# Fitting a nanobody to an SprT-like protein

How can a binder cover exposed hydrocarbon while satisfying the charged groups beside it? This site on an SprT-like domain-containing protein from Marinomonas poses that problem: a helix mixes leucines with glutamates, and loops flank it.

Target sequence: MFDCMNTNTSIDLEILELQHQVELCFELAETFFNHKFQPSHCNFKQKGRAAGTAHLQKNELRFNHFMYQQDPVEFLNTVVPHEVAHIIVYQIYGTSVRPHGKEWQAVMKKVYQLSPNRTHTFDLPPTKNSYLYACTCRQHEFTKRRHSRAQKGVEYICKQCHSCLTFIKDMHQTESATSNDM

Starting nanobody (VHH): QVQLVESGGGLVQPGGSLRLSCAASGFNFFLRPMNWVRQPPGKGLEWVSAITRSGLYAYYADSVEGRFTIIRDNDKKMVYLQMTSLKTEDTAVYYCARVDFTLFLGRSFFEDPEGQGTQVTVSS

A model of the two together, with the target as the first chain:
Amino acid sequence: MFDCMNTNTSIDLEILELQHQVELCFELAETFFNHKFQPSHCNFKQKGRAAGTAHLQKNELRFNHFMYQQDPVEFLNTVVPHEVAHIIVYQIYGTSVRPHGKEWQAVMKKVYQLSPNRTHTFDLPPTKNSYLYACTCRQHEFTKRRHSRAQKGVEYICKQCHSCLTFIKDMHQTESATSNDM
Amino acid sequence: QVQLVESGGGLVQPGGSLRLSCAASGFNFFLRPMNWVRQPPGKGLEWVSAITRSGLYAYYADSVEGRFTIIRDNDKKMVYLQMTSLKTEDTAVYYCARVDFTLFLGRSFFEDPEGQGTQVTVSS
């Protein structure tokens, strides 16, 4: 790691790399279509199971930081062109075409030389409620904080059946997701 | 030969302004994002600012955000740093440098400076 660089500086450097890749993708499209595009601004606001989303009217690309960190090179080479292609299609055709329709597929194949059916294999972020507890009548998902309190002797009682909750298993694990719309 | 020639430094009072220039040649300037970095007296290099290849997006160290503005002119192959509200802590030799993403996670995200730099001294 760098010598004592703060977290904000590191995120700015990662965003700079993404923004650079975005602008290269726009340059390839400009050459291919002989058309000037407005390069999108990008950020790490994307959460959850998707690797990225294209916000067409804002000219904004949101990328998943957790997935980017797993394999930045693969992310830059696949996820970034995928989302840029949506902006390219929007700037040429507007909203009259399907998001992953033939126009988007052509941009992926002809401009970026990527398969339009490619899915990502990045691990999902850990779930917020990672610990399974049960009473007589049902199961309950605990946060890490609540689980820690339970392990330290705090009793939790189901309001429905009035039974004590007991620990079943740690559900906290990284999962890979397959997605057809990155 | 890659050349980056910095200029525009000088002596200013706290609160003053300066504009630094960097003339680039010998590489494909249009394809490269660019940095300003600085070396304070007796210290190592620290990152100041970066700008994308298009010039549309810029990024700043926390210590200079709101006071400095990085700009590029791709037609003239120039990078500028407009500095305002200067502080004594801004005293340093300033260099422009190409961004180096291959070192991003391991070291620094800038190539070693190529030029002589330009001295900025902020003193009463």

All structures and outcomes here come from structure prediction, with no binding measured. Numbering is sequential along each chain and follows no antibody scheme. Each variant makes replacements in the template, the best binder so far.

## 1. T52->H + F109->W

Binder T52 contacts target Q19 and hydrogen-bonds to E23, while F109 rests on target L13. What do larger side chains do here?

The variant ranks lower and is dropped. It has no reliable pose, so contacts cannot show which replacement is responsible.

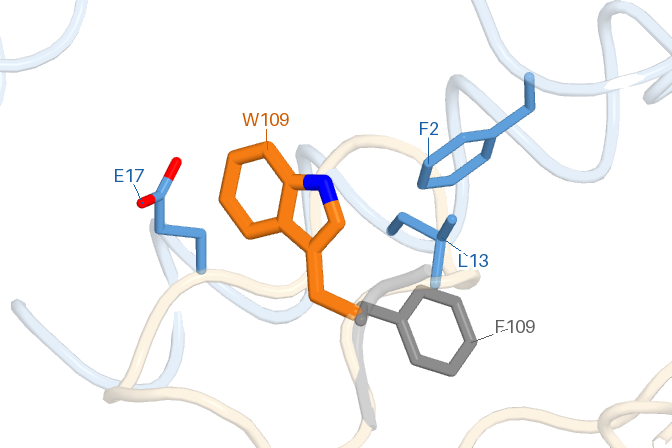
F109->W laid onto the earlier pose, with the old side chain gray, the new one orange and target F2, L13 and E17 blue. Dashes in these pictures mark polar contacts in a single prediction; the text goes by what most predictions agree on, which may be fewer bonds.

## 2. L31->Y + P33->G

Binder L31 grazes target H20, and P33 sits against it. How do tyrosine and glycine compare?

Predicted binding is weaker, and the template stays. The binder cannot be placed confidently. Glycine may remove useful packing and rigidity, though its effect is not isolated.

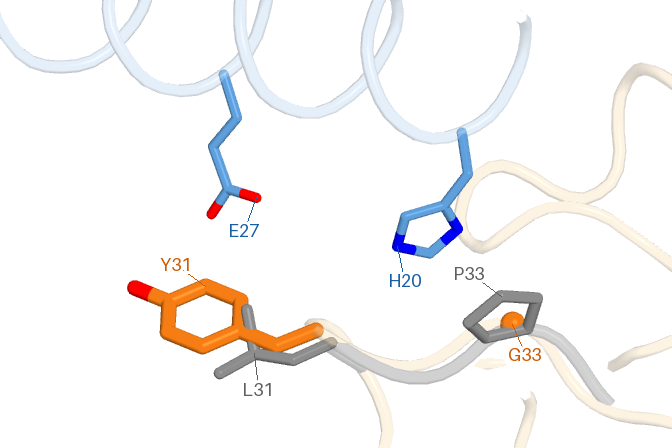
L31->Y + P33->G with target H20 and E27.

## 3. L31->Q

What if binder L31, with its marginal contact to target H20, becomes a polar amide?

This variant ranks higher and becomes the template. The pose shifts, but Q31 still only brushes H20, so its contacts do not explain the gain.

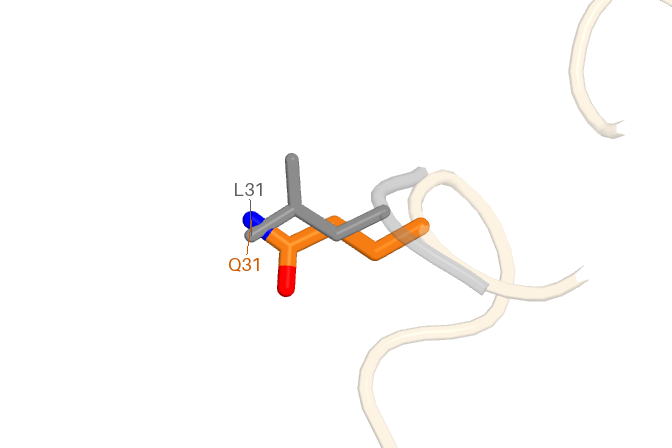
L31->Q, with no target residue close enough to draw.

## 4. S54->R + F109->R

Binder S54 hydrogen-bonds to target E23 through both backbone and side chain, and F109 covers target L13. What happens with arginine at both positions?

The modelled interface deteriorates, and the pair is set aside. No dependable pose emerges to explain why. Added positive charge is evidently no guarantee, even against an acidic helix.

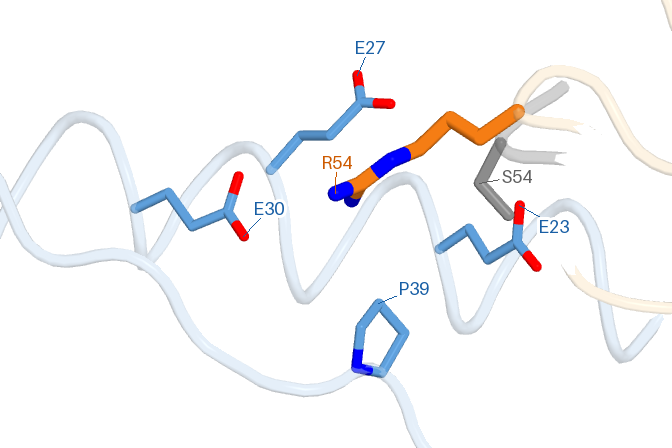
S54->R with target E23, E27, E30 and P39.

## 5. S54->R + L56->F

Binder S54 bonds to target E23, and L56 leans on target P39. How does arginine fare alongside phenylalanine?

Predicted binding is stronger, and both replacements are kept. In a shifted pose, R54 forms salt bridges with target E27 and E30, while F56 spans target Q38 and P39. Binder W47 gains target D12, although binder T52 and R53 lose some packing. Charge pairing and broader loop coverage may both contribute.

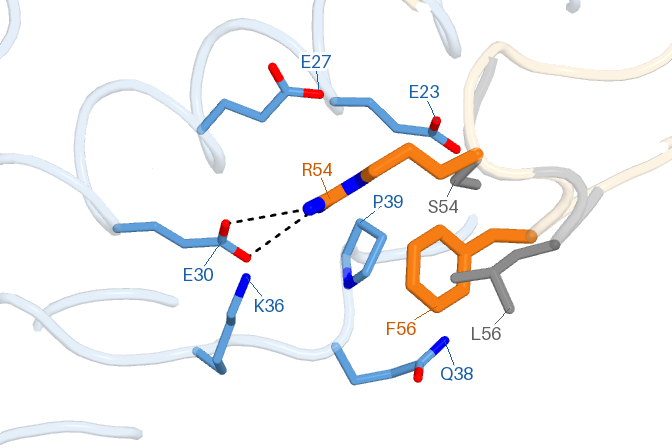
S54->R + L56->F near target E27, E30, Q38 and P39, with the old binder laid onto the new pose.

## 6. T52->V

Binder T52 touches target E23 and hydrogen-bonds to it. What follows when a methyl takes the place of its hydroxyl?

The ranking is essentially unchanged, so T52 stays. The pose moves, and V52 lies against target Q19 and E23. Packing by a similarly sized side chain may offset the lost hydrogen bond.

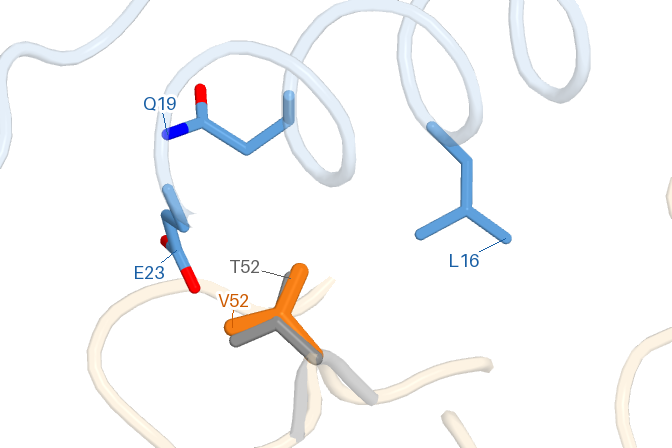
T52->V with target L16, Q19 and E23.

## 7. F109->Y + E111->I

Binder F109 now contacts target L13 and L16, while E111 has no consistent partner. What comes of adding a hydroxyl and removing a charge?

The modelled interface improves, giving a new template. After a shift in pose, Y109 merely skims target M5, and I111 has no steady contact. Removing a carboxylate may ease repulsion from the acidic target, but the contacts themselves offer no explanation.

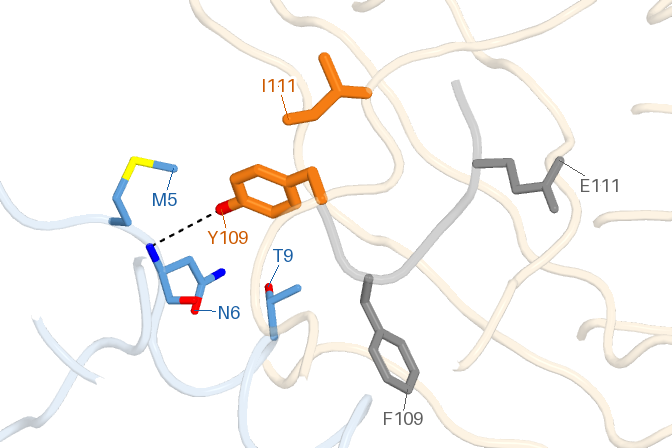
F109->Y + E111->I near target M5, N6 and T9, with the old binder laid onto the new pose.

## 8. T52->P + Y109->F

Binder T52 hydrogen-bonds to target E23, and Y109 just reaches target M5. How do proline and a return to phenylalanine perform?

The variant ranks far lower and is discarded. Its pose is uncertain. Since valine is tolerated at 52, proline's backbone constraint is a likelier problem than the loss of that hydroxyl, though F109 may also contribute.

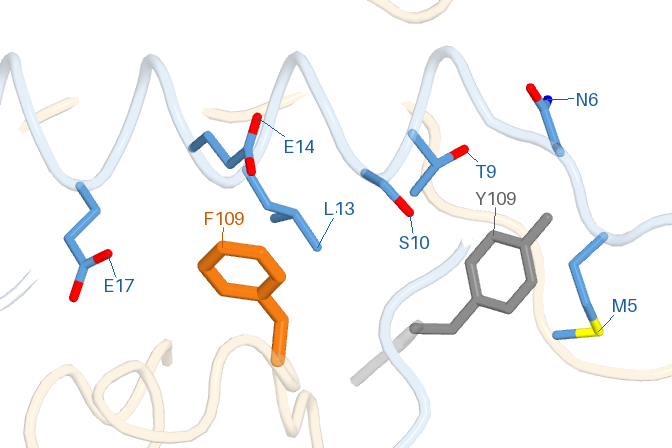
Y109->F laid onto the earlier pose, with target M5, L13, E14 and E17.

## 9. T52->R + Y57->L

Binder T52 meets target E23. Binder Y57 nestles against target Q19, P39, S40 and H41, hydrogen-bonding to the backbone of P39 and H41. What do arginine and leucine make of these positions?

Predicted binding is much weaker, leaving the template unchanged. No trustworthy pose remains. Leucine cannot reproduce tyrosine's side-chain hydrogen bonds, and arginine may crowd position 52; either could matter.

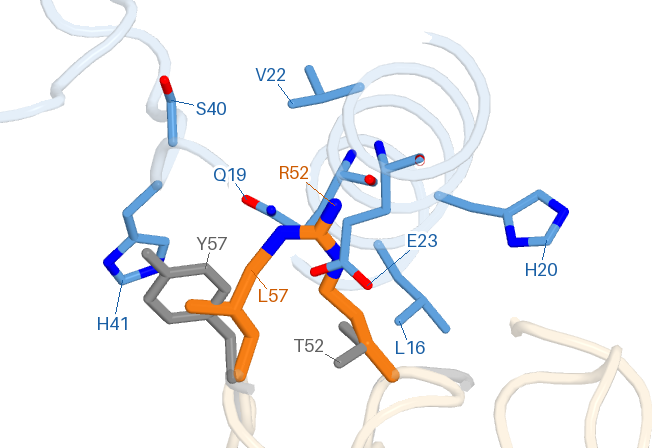
T52->R + Y57->L laid onto the earlier pose, with target Q19, E23, S40 and H41.

## 10. P33->V

Binder P33 rests against target L16 and H20. What does valine do in its place?

It ranks higher, and V33 joins the template. Its partners are the same, but the pose adjusts, bringing binder V37 onto target M5 and binder R107 onto target P72. Valine probably preserves compact hydrophobic packing while letting the binder settle differently.

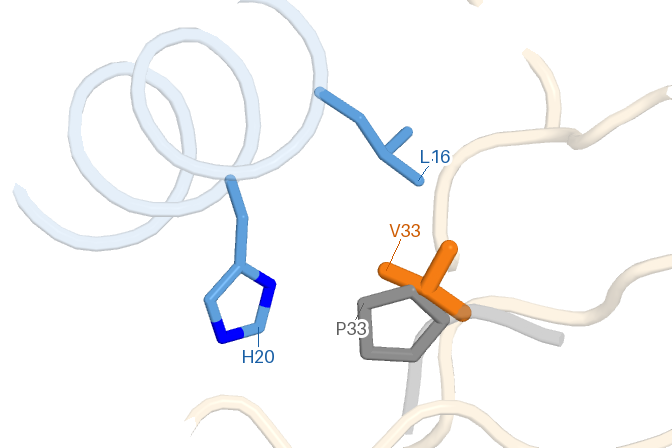
P33->V with target L16 and H20.

## 11. Y57->F + R107->W

Binder Y57 bonds to the target backbone at P39 and H41. Binder R107 hydrogen-bonds to target T9 and Q69 and contacts P72. How do less polar side chains compare?

The modelled interface deteriorates, so neither is kept. In the altered pose, F57 still packs but lacks the backbone bonds, and W107 only grazes target Q69. Binder W47 gains target T9, but binder V37 loses target M5 and binder Y59 its bond to target H41. Lost hydrogen bonding at either replaced position is a plausible cause.

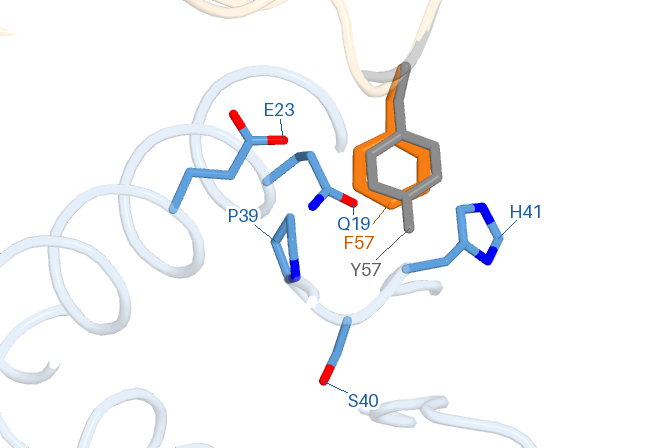
Y57->F near target Q19, P39, S40 and H41, with the old binder laid onto the new pose.

## 12. A58->T + Y109->R

Binder A58 makes no lasting contact. Y109 by now lies against target L13, E14 and E17, hydrogen-bonding to E17 and Y68. What do threonine and arginine bring?

Predicted binding is stronger, and both carry forward. R109 forms a salt bridge with target E17 while retaining L13, E14 and Y68; T58 has no regular partner. Binder I111 gains target L13 as binder W47 loses it, and binder R107 leaves target P72. The salt bridge plausibly helps, but R109 also appears in lower-ranked variant 4, so context seems to matter.

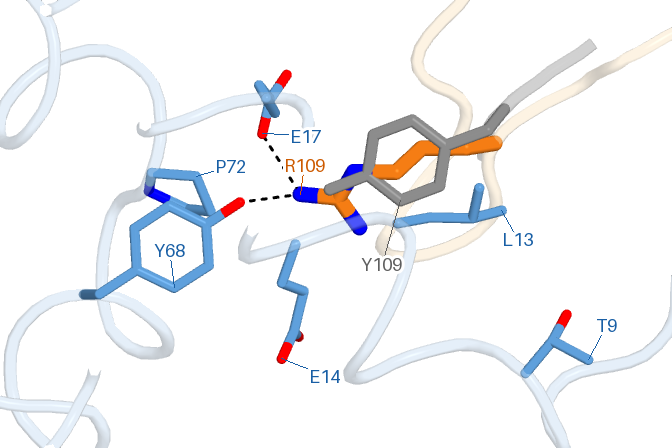
Y109->R with target L13, E14, E17 and Y68.

## 13. R54->N + Y57->H

Binder R54 pairs with target E27 and E30, and Y57 holds the target loop at P39 and H41. What happens with smaller polar residues?

The modelled interface deteriorates sharply, and the template stands. No pose is convincing. Asparagine cannot form the salt bridges, and histidine may fall short of the loop backbone.

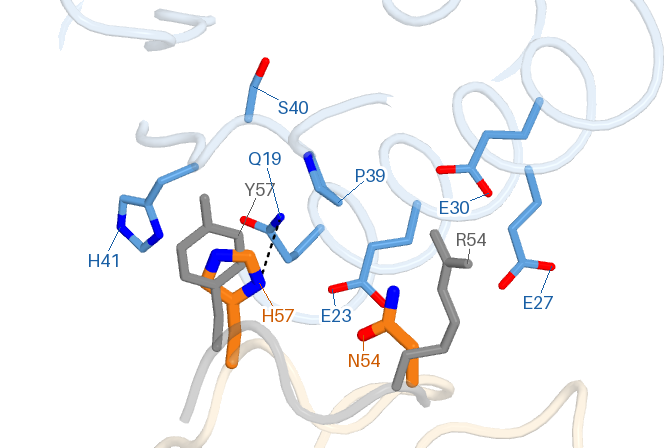
R54->N + Y57->H with target E27, E30, P39 and H41.

## 14. A50->I

Binder A50 sets its methyl against target L16. What does more hydrocarbon do here?

The variant ranks far lower, so alanine stays. I50 still touches L16, but the pose shifts. Binder V33, W47 and R109 lose target H20, D12 and L13, respectively, while R109 pairs with target D3 and binder F110 reaches L13. The extra bulk probably pushes the binder out of a close fit.

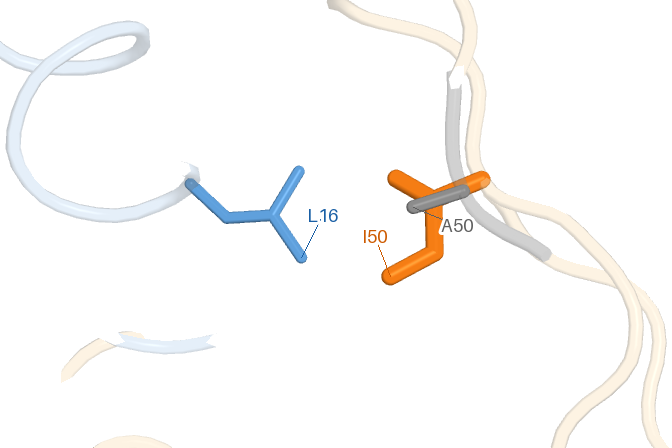
A50->I with target L16.

## 15. R109->L + I111->L

Binder R109 engages target L13, E14, E17 and Y68, and I111 also contacts L13. How does leucine serve at both positions?

Predicted binding is weaker, and neither replacement is adopted. L109 keeps only target L13, which L111 scarcely reaches. Losing the salt bridge and hydrogen bond probably costs something, as may looser packing at 111.

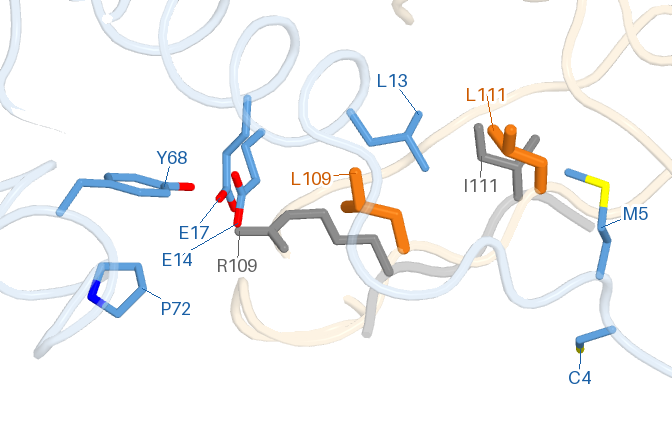
R109->L + I111->L with target L13, E14, E17 and Y68.

## What the predictions favor

The best design is variant 12, which ranks far higher than the start and has a confidently predicted interface. It carries L31->Q + P33->V + S54->R + L56->F + A58->T + F109->R + E111->I.

Final sequence: QVQLVESGGGLVQPGGSLRLSCAASGFNFFQRVMNWVRQPPGKGLEWVSAITRRGFYTYYADSVEGRFTIIRDNDKKMVYLQMTSLKTEDTAVYYCARVDFTLFLGRSRFIDPEGQGTQVTVSS

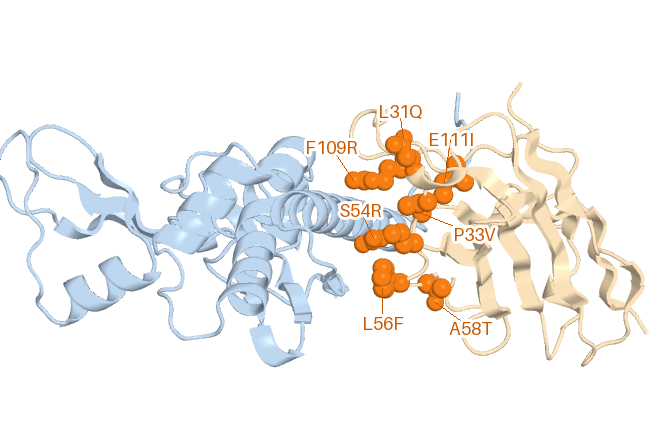
The final complex, with the target pale blue, the binder pale orange and side chains that differ from the start as orange spheres.

At the center, the predictions favor close nonpolar packing on target L16, supplied by a small A50, a compact V33 and an aromatic F101. Around it, they favor arginines placed to meet glutamates: binder R53 at target E27, R54 at E27 and E30, and R109 at E17. Along the target loop from Q38 to H41, they favor aromatic rings at binder positions 56 and 57, with tyrosine at 57 bonding to the backbone. Binder position 52 accepts threonine or valine.

The clearest thing to avoid is bulk at binder position 50. Paired replacements also argue, less directly, against glycine at 33, proline or large residues at 52, giving up Y57, and stripping the polar contacts from R54, R107 or R109.